A minibinder against the Clp protease adapter ClpS

The starting design is a helical minibinder of 66 residues that meets its target, the ATP-dependent Clp protease adapter protein ClpS from Planctomycetota, through a loop and helices 2 and 4. All structures, and whether binding rises or falls, come from computation and have not been checked by experiment.

Target sequence: MASKSNAAVAEPEVATAAEPRQKRRQKPKRQPRYHVILWNDDDHTYSYVIQMMQKLFGHPQEKGFQIAEQVDKQGRAVCLTTTFEHAELKRDQIHAFGPDPGIPRCKGSMSATIEPETDVEN

Starting binder sequence: DAAARARELMERPRRQGYFNMRQLRRAMDLVKEAGDPELRRRFEELMRAVGFPGLLPFVRERLDEQ

Predicted complex (target, then binder):
């Protein structure tokens, strides 16, 4: 919802002059960053997520548990925000992590995607 | 009745031998709602039997939150 309409506009000299408001929020971002998103499914355990977060991202167990909770409650969670190429590696590592040994019917890895960081408006 | 729903929900993990994430979250929510110490002990015993024992501290923390 905080998405601001991005009117393609020439330099807004007026906007700058009119608003000494501290929140001159149009901060151009020169290098966008990307989120690695972990998506929920019913074939994995909290333990799997915690171990994966620790091994792939170095997250302590408490943070891994919080990420698992968020994935479960909200359907998805951000594992890491980083450069595009690094995010691709981590997504691929999640996709290669394998099935959950704690769930015999589990067929494979969890799903991950990459999304641009939304607060990087031009 | 939260206690009755929790007991019913815990039957499937006991038979299948694991909790998936949804089952664990729902069990935690119902056990917390019921506030029944015997039910909580049974839940923790089930977690030990079919869950990851290392999760118990985190689960207990959530159950203790008010």
């Amino acid at each position: 919802m905080a998405s601001k309409s991005n009117a393609a506009v020439a330099e807004p000299e007026v906007a700058t002059a009119a608003e000494p408001r501290q929140k001159r929020r149009q901060k151009p971002k020169r290098q966008p960053r990307y989120h690695v998103i972990l998506w929920n499914d019913d074939d994995h355990t909290y333990s799997y997520v915690i171990q994966m977060m620790q091994k792939l991202f170095g997250h302590p167990q408490e943070k891994g548990f919080q990420i698992a909770e968020q994935v479960d409650k909200q359907g998805r969670a951000v594992c890491l925000t980083t450069t595009f190429e690094h995010a691709e590696l981590k997504r691929d590592q999640i996709h290669a992590f394998g099935p959950d040994p704690g769930i015999p019917r589990c067929k494979g890895s969890m799903s991950a995607t990459i999304e641009p960081e939304t607060d990087v408006e031009n | 009745d939260a206690a009755a729903r929790a007991r019913e929900l815990m039957e499937r993990p006991r038979r299948q031998g694991y909790f998936n994430m949804r089952q664990l979250r729902r069990a935690m929510d119902l056990v917390k709602e019921a506030g029944d110490p015997e039910l909580r002990r049974r839940f923790e015993e089930l977690m030990r039997a079919v869950g990851f024992p290392g999760l118990l501290p985190f689960v207990r923390e959530r159950l203790d939150e008010q």

In the binder's loop, Tyr18 rests against target Ile103 and Pro104, and Asn20 hydrogen-bonds to the backbone of target Asp42. On helix 2, Met21 sits among target His44, Thr45, Tyr46, Val49 and Asp72, while Leu24 leans on target Tyr46. Binder Arg22 and Arg25 form salt bridges with target Asp42 and Asp72, respectively. On helix 4, Leu55, Phe58 and Arg62 gather around target Phe65.

Each round alters the parent sequence, meaning the best design so far.

Q: What does N20F, in the binder's loop, do?

A: Computed binding drops sharply, and Asn20 stays. Phenylalanine has no side-chain donor for a hydrogen bond to the backbone of target Asp42, and its ring may be too bulky here. The variant cannot be placed reliably, so this is an inference.

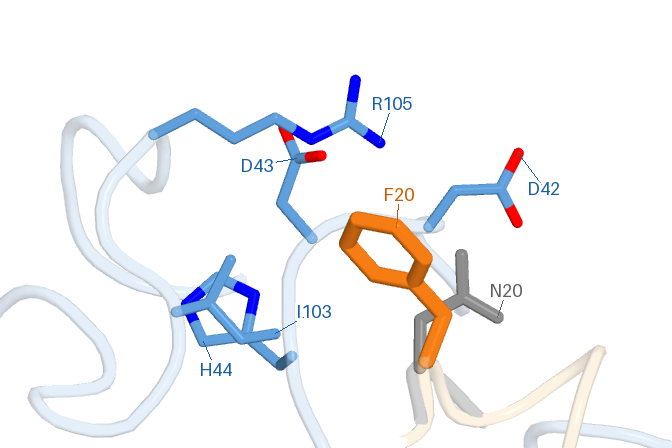
N20F, with the old side chain in gray, the new one in orange, and target residues including Asp42, His44 and Ile103 in blue. Here and below, any dashes link polar atoms that lie close in one sampled model; some don't hold up in repeat predictions, and the text doesn't count them.

Q: How does F58Y, on helix 4, fare?

A: It is disfavored by the calculation and dropped. Binder Phe58 lies against target Gln61, Glu62 and Phe65. The added hydroxyl may be hard to accommodate there, though the variant's position is uncertain.

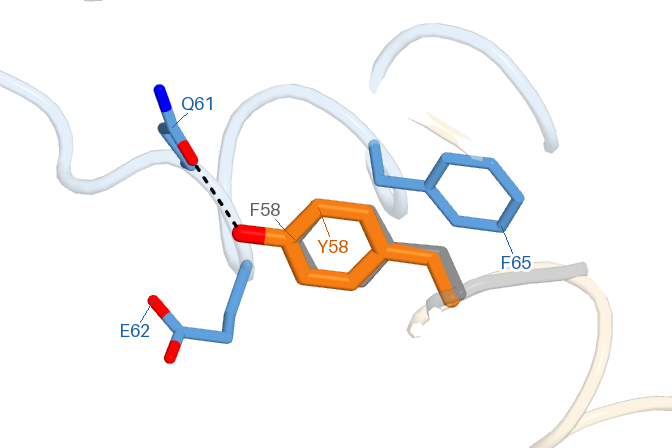
F58Y beside target Gln61, Glu62 and Phe65.

Q: What follows from R15P on helix 1 with G54E on helix 4?

A: The modelled interface improves, and both join the parent sequence. Neither old residue has a steady target contact, whereas Glu54 hydrogen-bonds to target Ser47 and Pro15 grazes target Pro104. Meanwhile binder Tyr18 leaves target Ile103 and Pro104, and binder Met21 loses its packing against target His44. The new hydrogen bond may help, but neither substitution is tested alone.

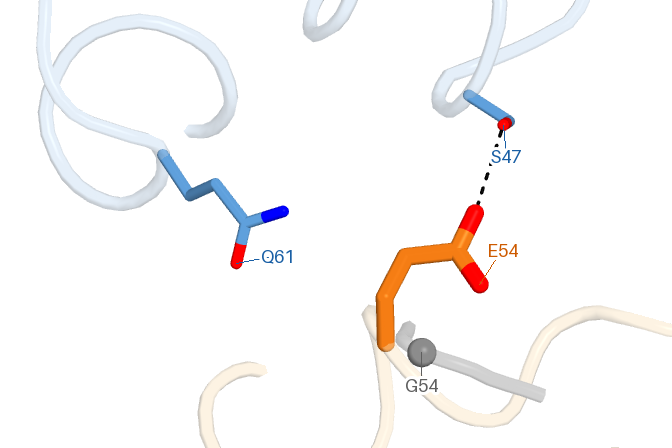
G54E with target Ser47 and Gln61.

Q: What happens when M21L and L24M are combined on helix 2?

A: Computed binding goes up, and both are kept. Binder Leu21 retains methionine's contacts, including a backbone-to-backbone hydrogen bond with target His44, and adds target Val71. Binder Met24 meets target Tyr46 as leucine does. Branched leucine may fit site 21 better, or flexible methionine may suit the tyrosine ring.

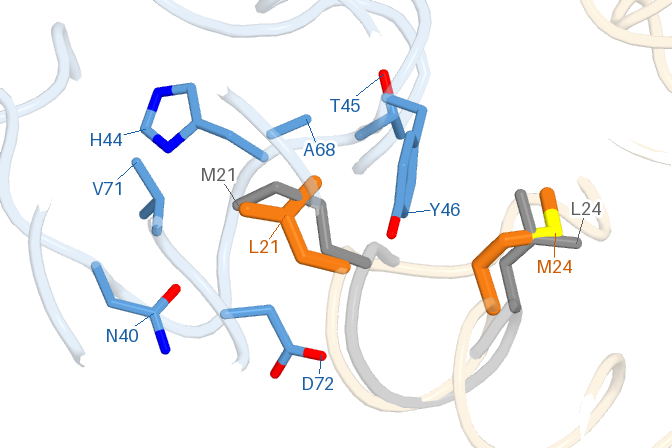
M21L and L24M among target His44, Thr45, Tyr46, Val71 and Asp72.

Q: How do the neighboring substitutions N20H and L21Y turn out?

A: They are strongly disfavored by the calculation and discarded. No dependable pose emerges. Histidine may fail to reproduce asparagine's bond to target Asp42, and tyrosine may crowd leucine's place beside target Tyr46 and Val49.

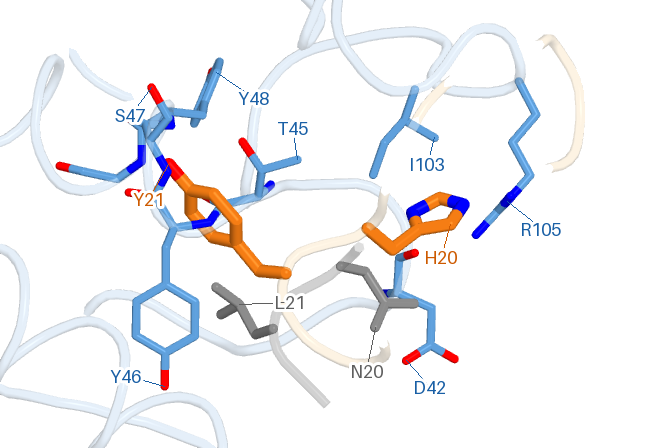
L21Y and N20H, laid onto the earlier design's pose, near target Asp42, Thr45, Tyr46 and Val49.

Q: What about R22D on helix 2 with R62G on helix 4?

A: The modelled interface deteriorates severely, so both arginines remain. In the parent sequence they form salt bridges with target Asp42 and Glu69, respectively. The variant's placement is unresolved, but aspartate would probably repel target Asp42, while glycine removes a charge partner and may loosen the helix.

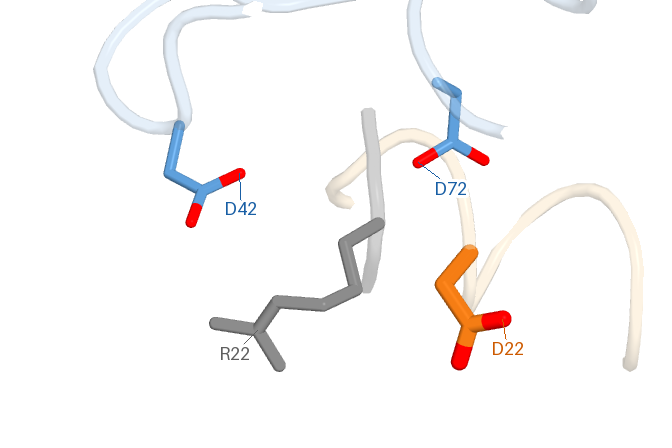
R22D with target Asp42 and Asp72.

Q: What is the effect of L21G and R25M, both on helix 2?

A: Computed binding falls steeply, and neither is kept. Glycine removes the side chain lying against target Tyr46, Val49 and Val71, and methionine cannot replace arginine's salt bridge to target Asp72. Either loss could matter, and there is no trustworthy pose to consult.

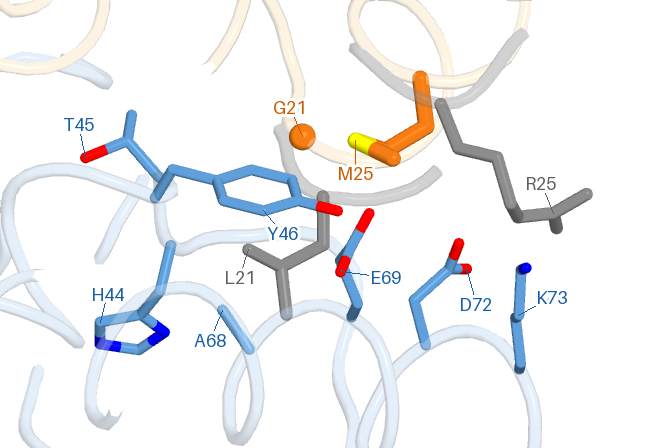
L21G and R25M, laid onto the earlier design's pose, near target Tyr46, Asp72 and Lys73.

Q: How do P13V, R26Q and P53E, on helices 1, 2 and 4, fare together?

A: The calculation favors them, and all three carry forward. None of these positions steadily touches the target before or after, so direct contacts do not explain it. Elsewhere, binder Tyr18 trades target Gly102 for Ile103 and Pro104, and binder Met28 reaches target Tyr46. Binder Leu21 and Leu55 lose target Asp72 and Phe65, respectively. Replacing prolines may let the helices settle differently.

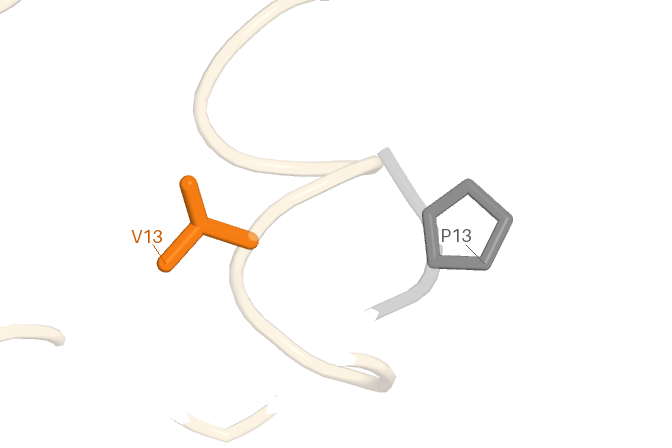
P13V, with the old binder laid onto the new pose and no target residue near enough to draw.

Q: What comes of Y18T in the loop with E61H and R62N on helix 4?

A: Computed binding goes far down, and the parent sequence stands. Binder Thr18 touches target Thr45 instead of Ile103 and Pro104. Binder Asn62 hydrogen-bonds to target Glu69 but gives up arginine's salt bridges to target Glu62 and Glu69 and its contact with target Phe65. These losses plausibly outweigh any relief from removing binder Glu61's negative charge near target Glu62.

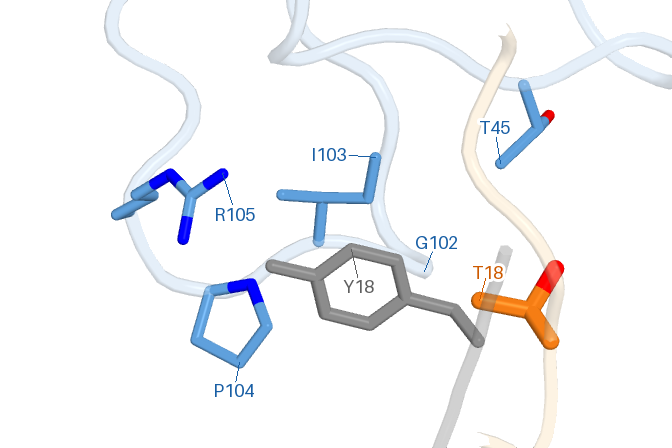
Y18T with target Thr45, Ile103 and Pro104.

Q: What if F19V in the loop accompanies F58V on helix 4?

A: The pair is heavily disfavored by the calculation and set aside. Binder Phe19 only brushes target Thr45, whereas Phe58 covers target Gln61, Glu62 and Phe65. Valine may be too short to span that patch, but the variant has no reliable placement, and either substitution could contribute.

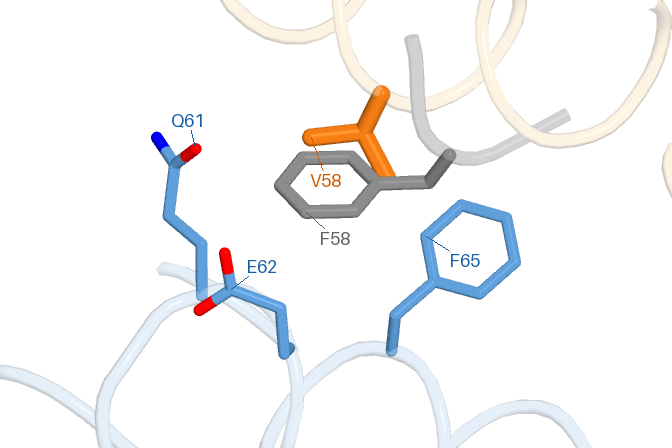
F58V beside target Gln61, Glu62 and Phe65.

Q: How does the binder respond to Y18F, L21W and L55M, spread over the loop and helices 2 and 4?

A: Its modelled interface deteriorates greatly, and none is retained. The new contacts are uncertain. Tryptophan may overfill leucine's site by target Thr45, Tyr46 and Val71. However, binder Tyr18 also loses its hydroxyl, and Leu55's light contact with target Tyr46, Ser47 and Ile50 may change.

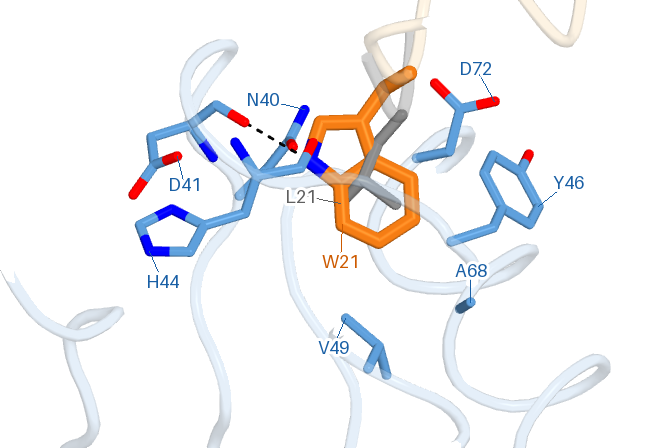
L21W among target Asn40, His44, Tyr46, Val49 and Asp72.

Q: What do N20S and L21M do where the loop meets helix 2?

A: Computed binding goes down, leaving the parent sequence unchanged. Binder Ser20 still hydrogen-bonds to target Asp42, and binder Arg22 gains a backbone hydrogen bond with it, but asparagine's packing is gone. Binder Met21 reaches target Val49 and Ala68 while losing target Val71 and the backbone bond to target His44. The gains apparently do not cover the losses.

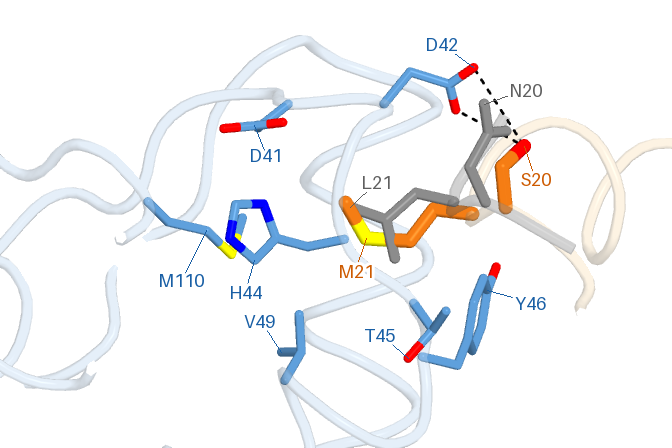
L21M and N20S with target Asp42, His44, Tyr46 and Val49.

Q: How does M24Y, on helix 2, fare alone?

A: The calculation strongly disfavors it, so Met24 stays. Both side chains touch target Tyr46, but binder Met28 now loses target Tyr46 and Phe65. Binder Phe52 shifts from target Thr45 to Tyr46, and binder Tyr18 and Leu55 pick up target Thr45 and Ile50, respectively. The rigid ring seems to force a poorer arrangement on its neighbors.

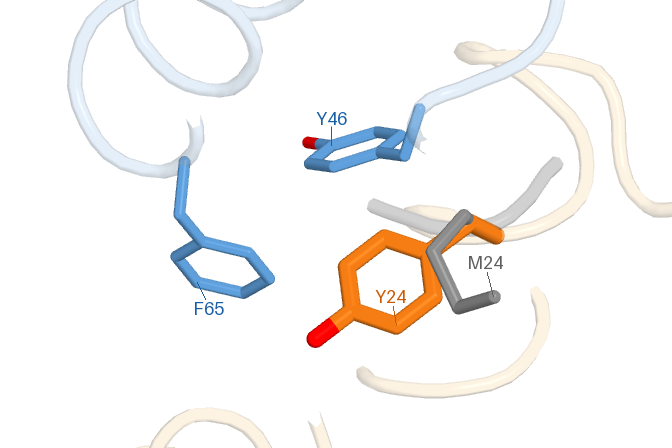
M24Y beside target Tyr46 and Phe65.

Q: What is the result of F52I on helix 4?

A: Computed binding rises, and Ile52 enters the parent sequence. Phenylalanine rests against target Thr45, while isoleucine only skims target Ser47. The contacts do not explain the gain, though a smaller side chain might let the binder seat more easily.

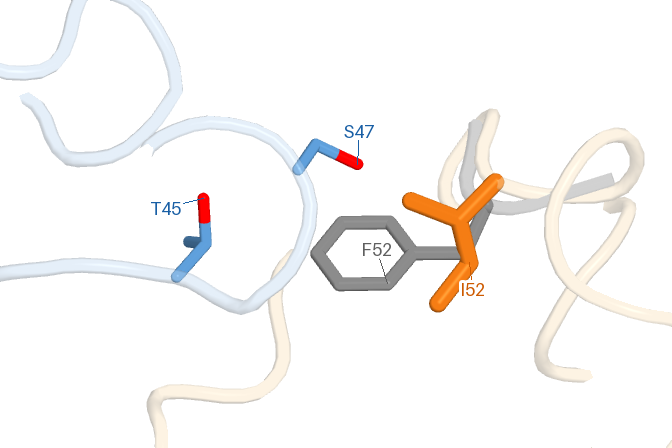
F52I with target Thr45 and Ser47.

Q: What happens with D1S at the N terminus, E45R on helix 3 and E61A on helix 4?

A: Computed binding is essentially unchanged, and they are not adopted. Binder positions 1 and 45 have no lasting target contact either way. Ala61 removes a like charge near target Glu62, while binder Arg62 loses touch with target Phe65. The repulsion may be minor, or the effects may cancel.

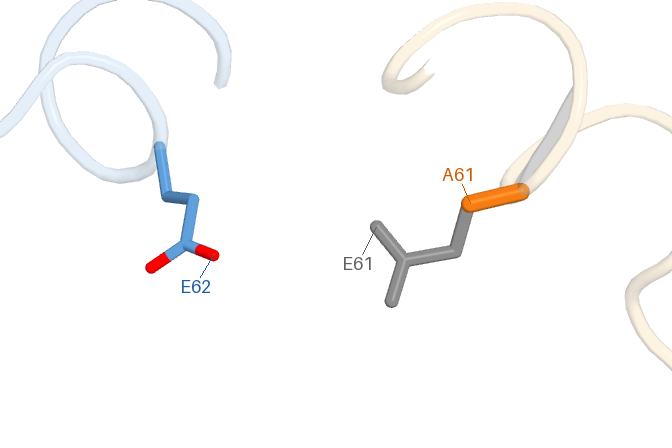
E61A near target Glu62.

Q: What do L21H on helix 2 and R62Q on helix 4 bring?

A: The modelled interface deteriorates markedly, and both are rejected. The variant's pose is in doubt. Polar histidine probably suits target Tyr46 and Val49 less well than leucine, and neutral glutamine cannot keep arginine's salt bridge to target Glu69.

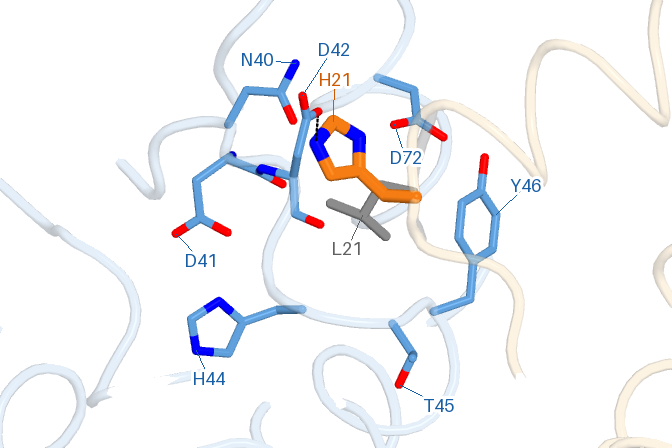
L21H among target Asn40, His44, Thr45, Tyr46 and Asp72.

The best design is the one from round 14, carrying P13V, R15P, M21L, L24M, R26Q, F52I, P53E and G54E. The calculation favors it over the start by a wide margin and predicts its interface with confidence.

Final binder sequence: DAAARARELMERVRPQGYFNLRQMRQAMDLVKEAGDPELRRRFEELMRAVGIEELLPFVRERLDEQ

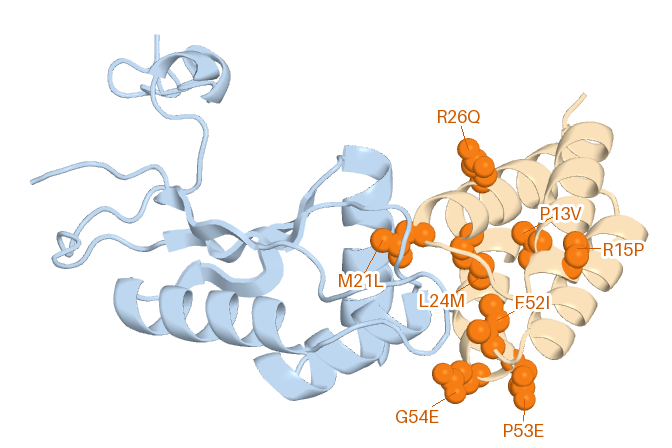
The whole final complex, with the target in pale blue, the binder in pale orange and side chains that differ from the start as orange spheres.

The predictions favor a binder that covers target Tyr46 and Phe65 with nonpolar side chains of fitting size. Binder Leu21 lies against target Thr45, Tyr46 and Val49, its backbone bonded to target His44. Flexible Met24 and Met28 on the binder meet target Tyr46, while binder Met28, Phe58 and Val59 meet target Phe65. At binder position 52, isoleucine is preferred to phenylalanine.

Around this core, the favored design answers target Asp42, Asp72 and Glu69 with positive charges from binder Arg22, Arg25 and Arg62. Binder Asn20 offers a small amide to the backbone of target Asp42, and binder Tyr18 lies against target Ile103 and Pro104 while hydrogen-bonding to target Arg105.

The clearest things to avoid in the binder, each computed alone, are phenylalanine at 20 and tyrosine at 24 or 58. The predictions also disfavor glycine or rings at 21, threonine at 18, valine at 58 and loss of the interface arginines, although that evidence comes only from combined substitutions.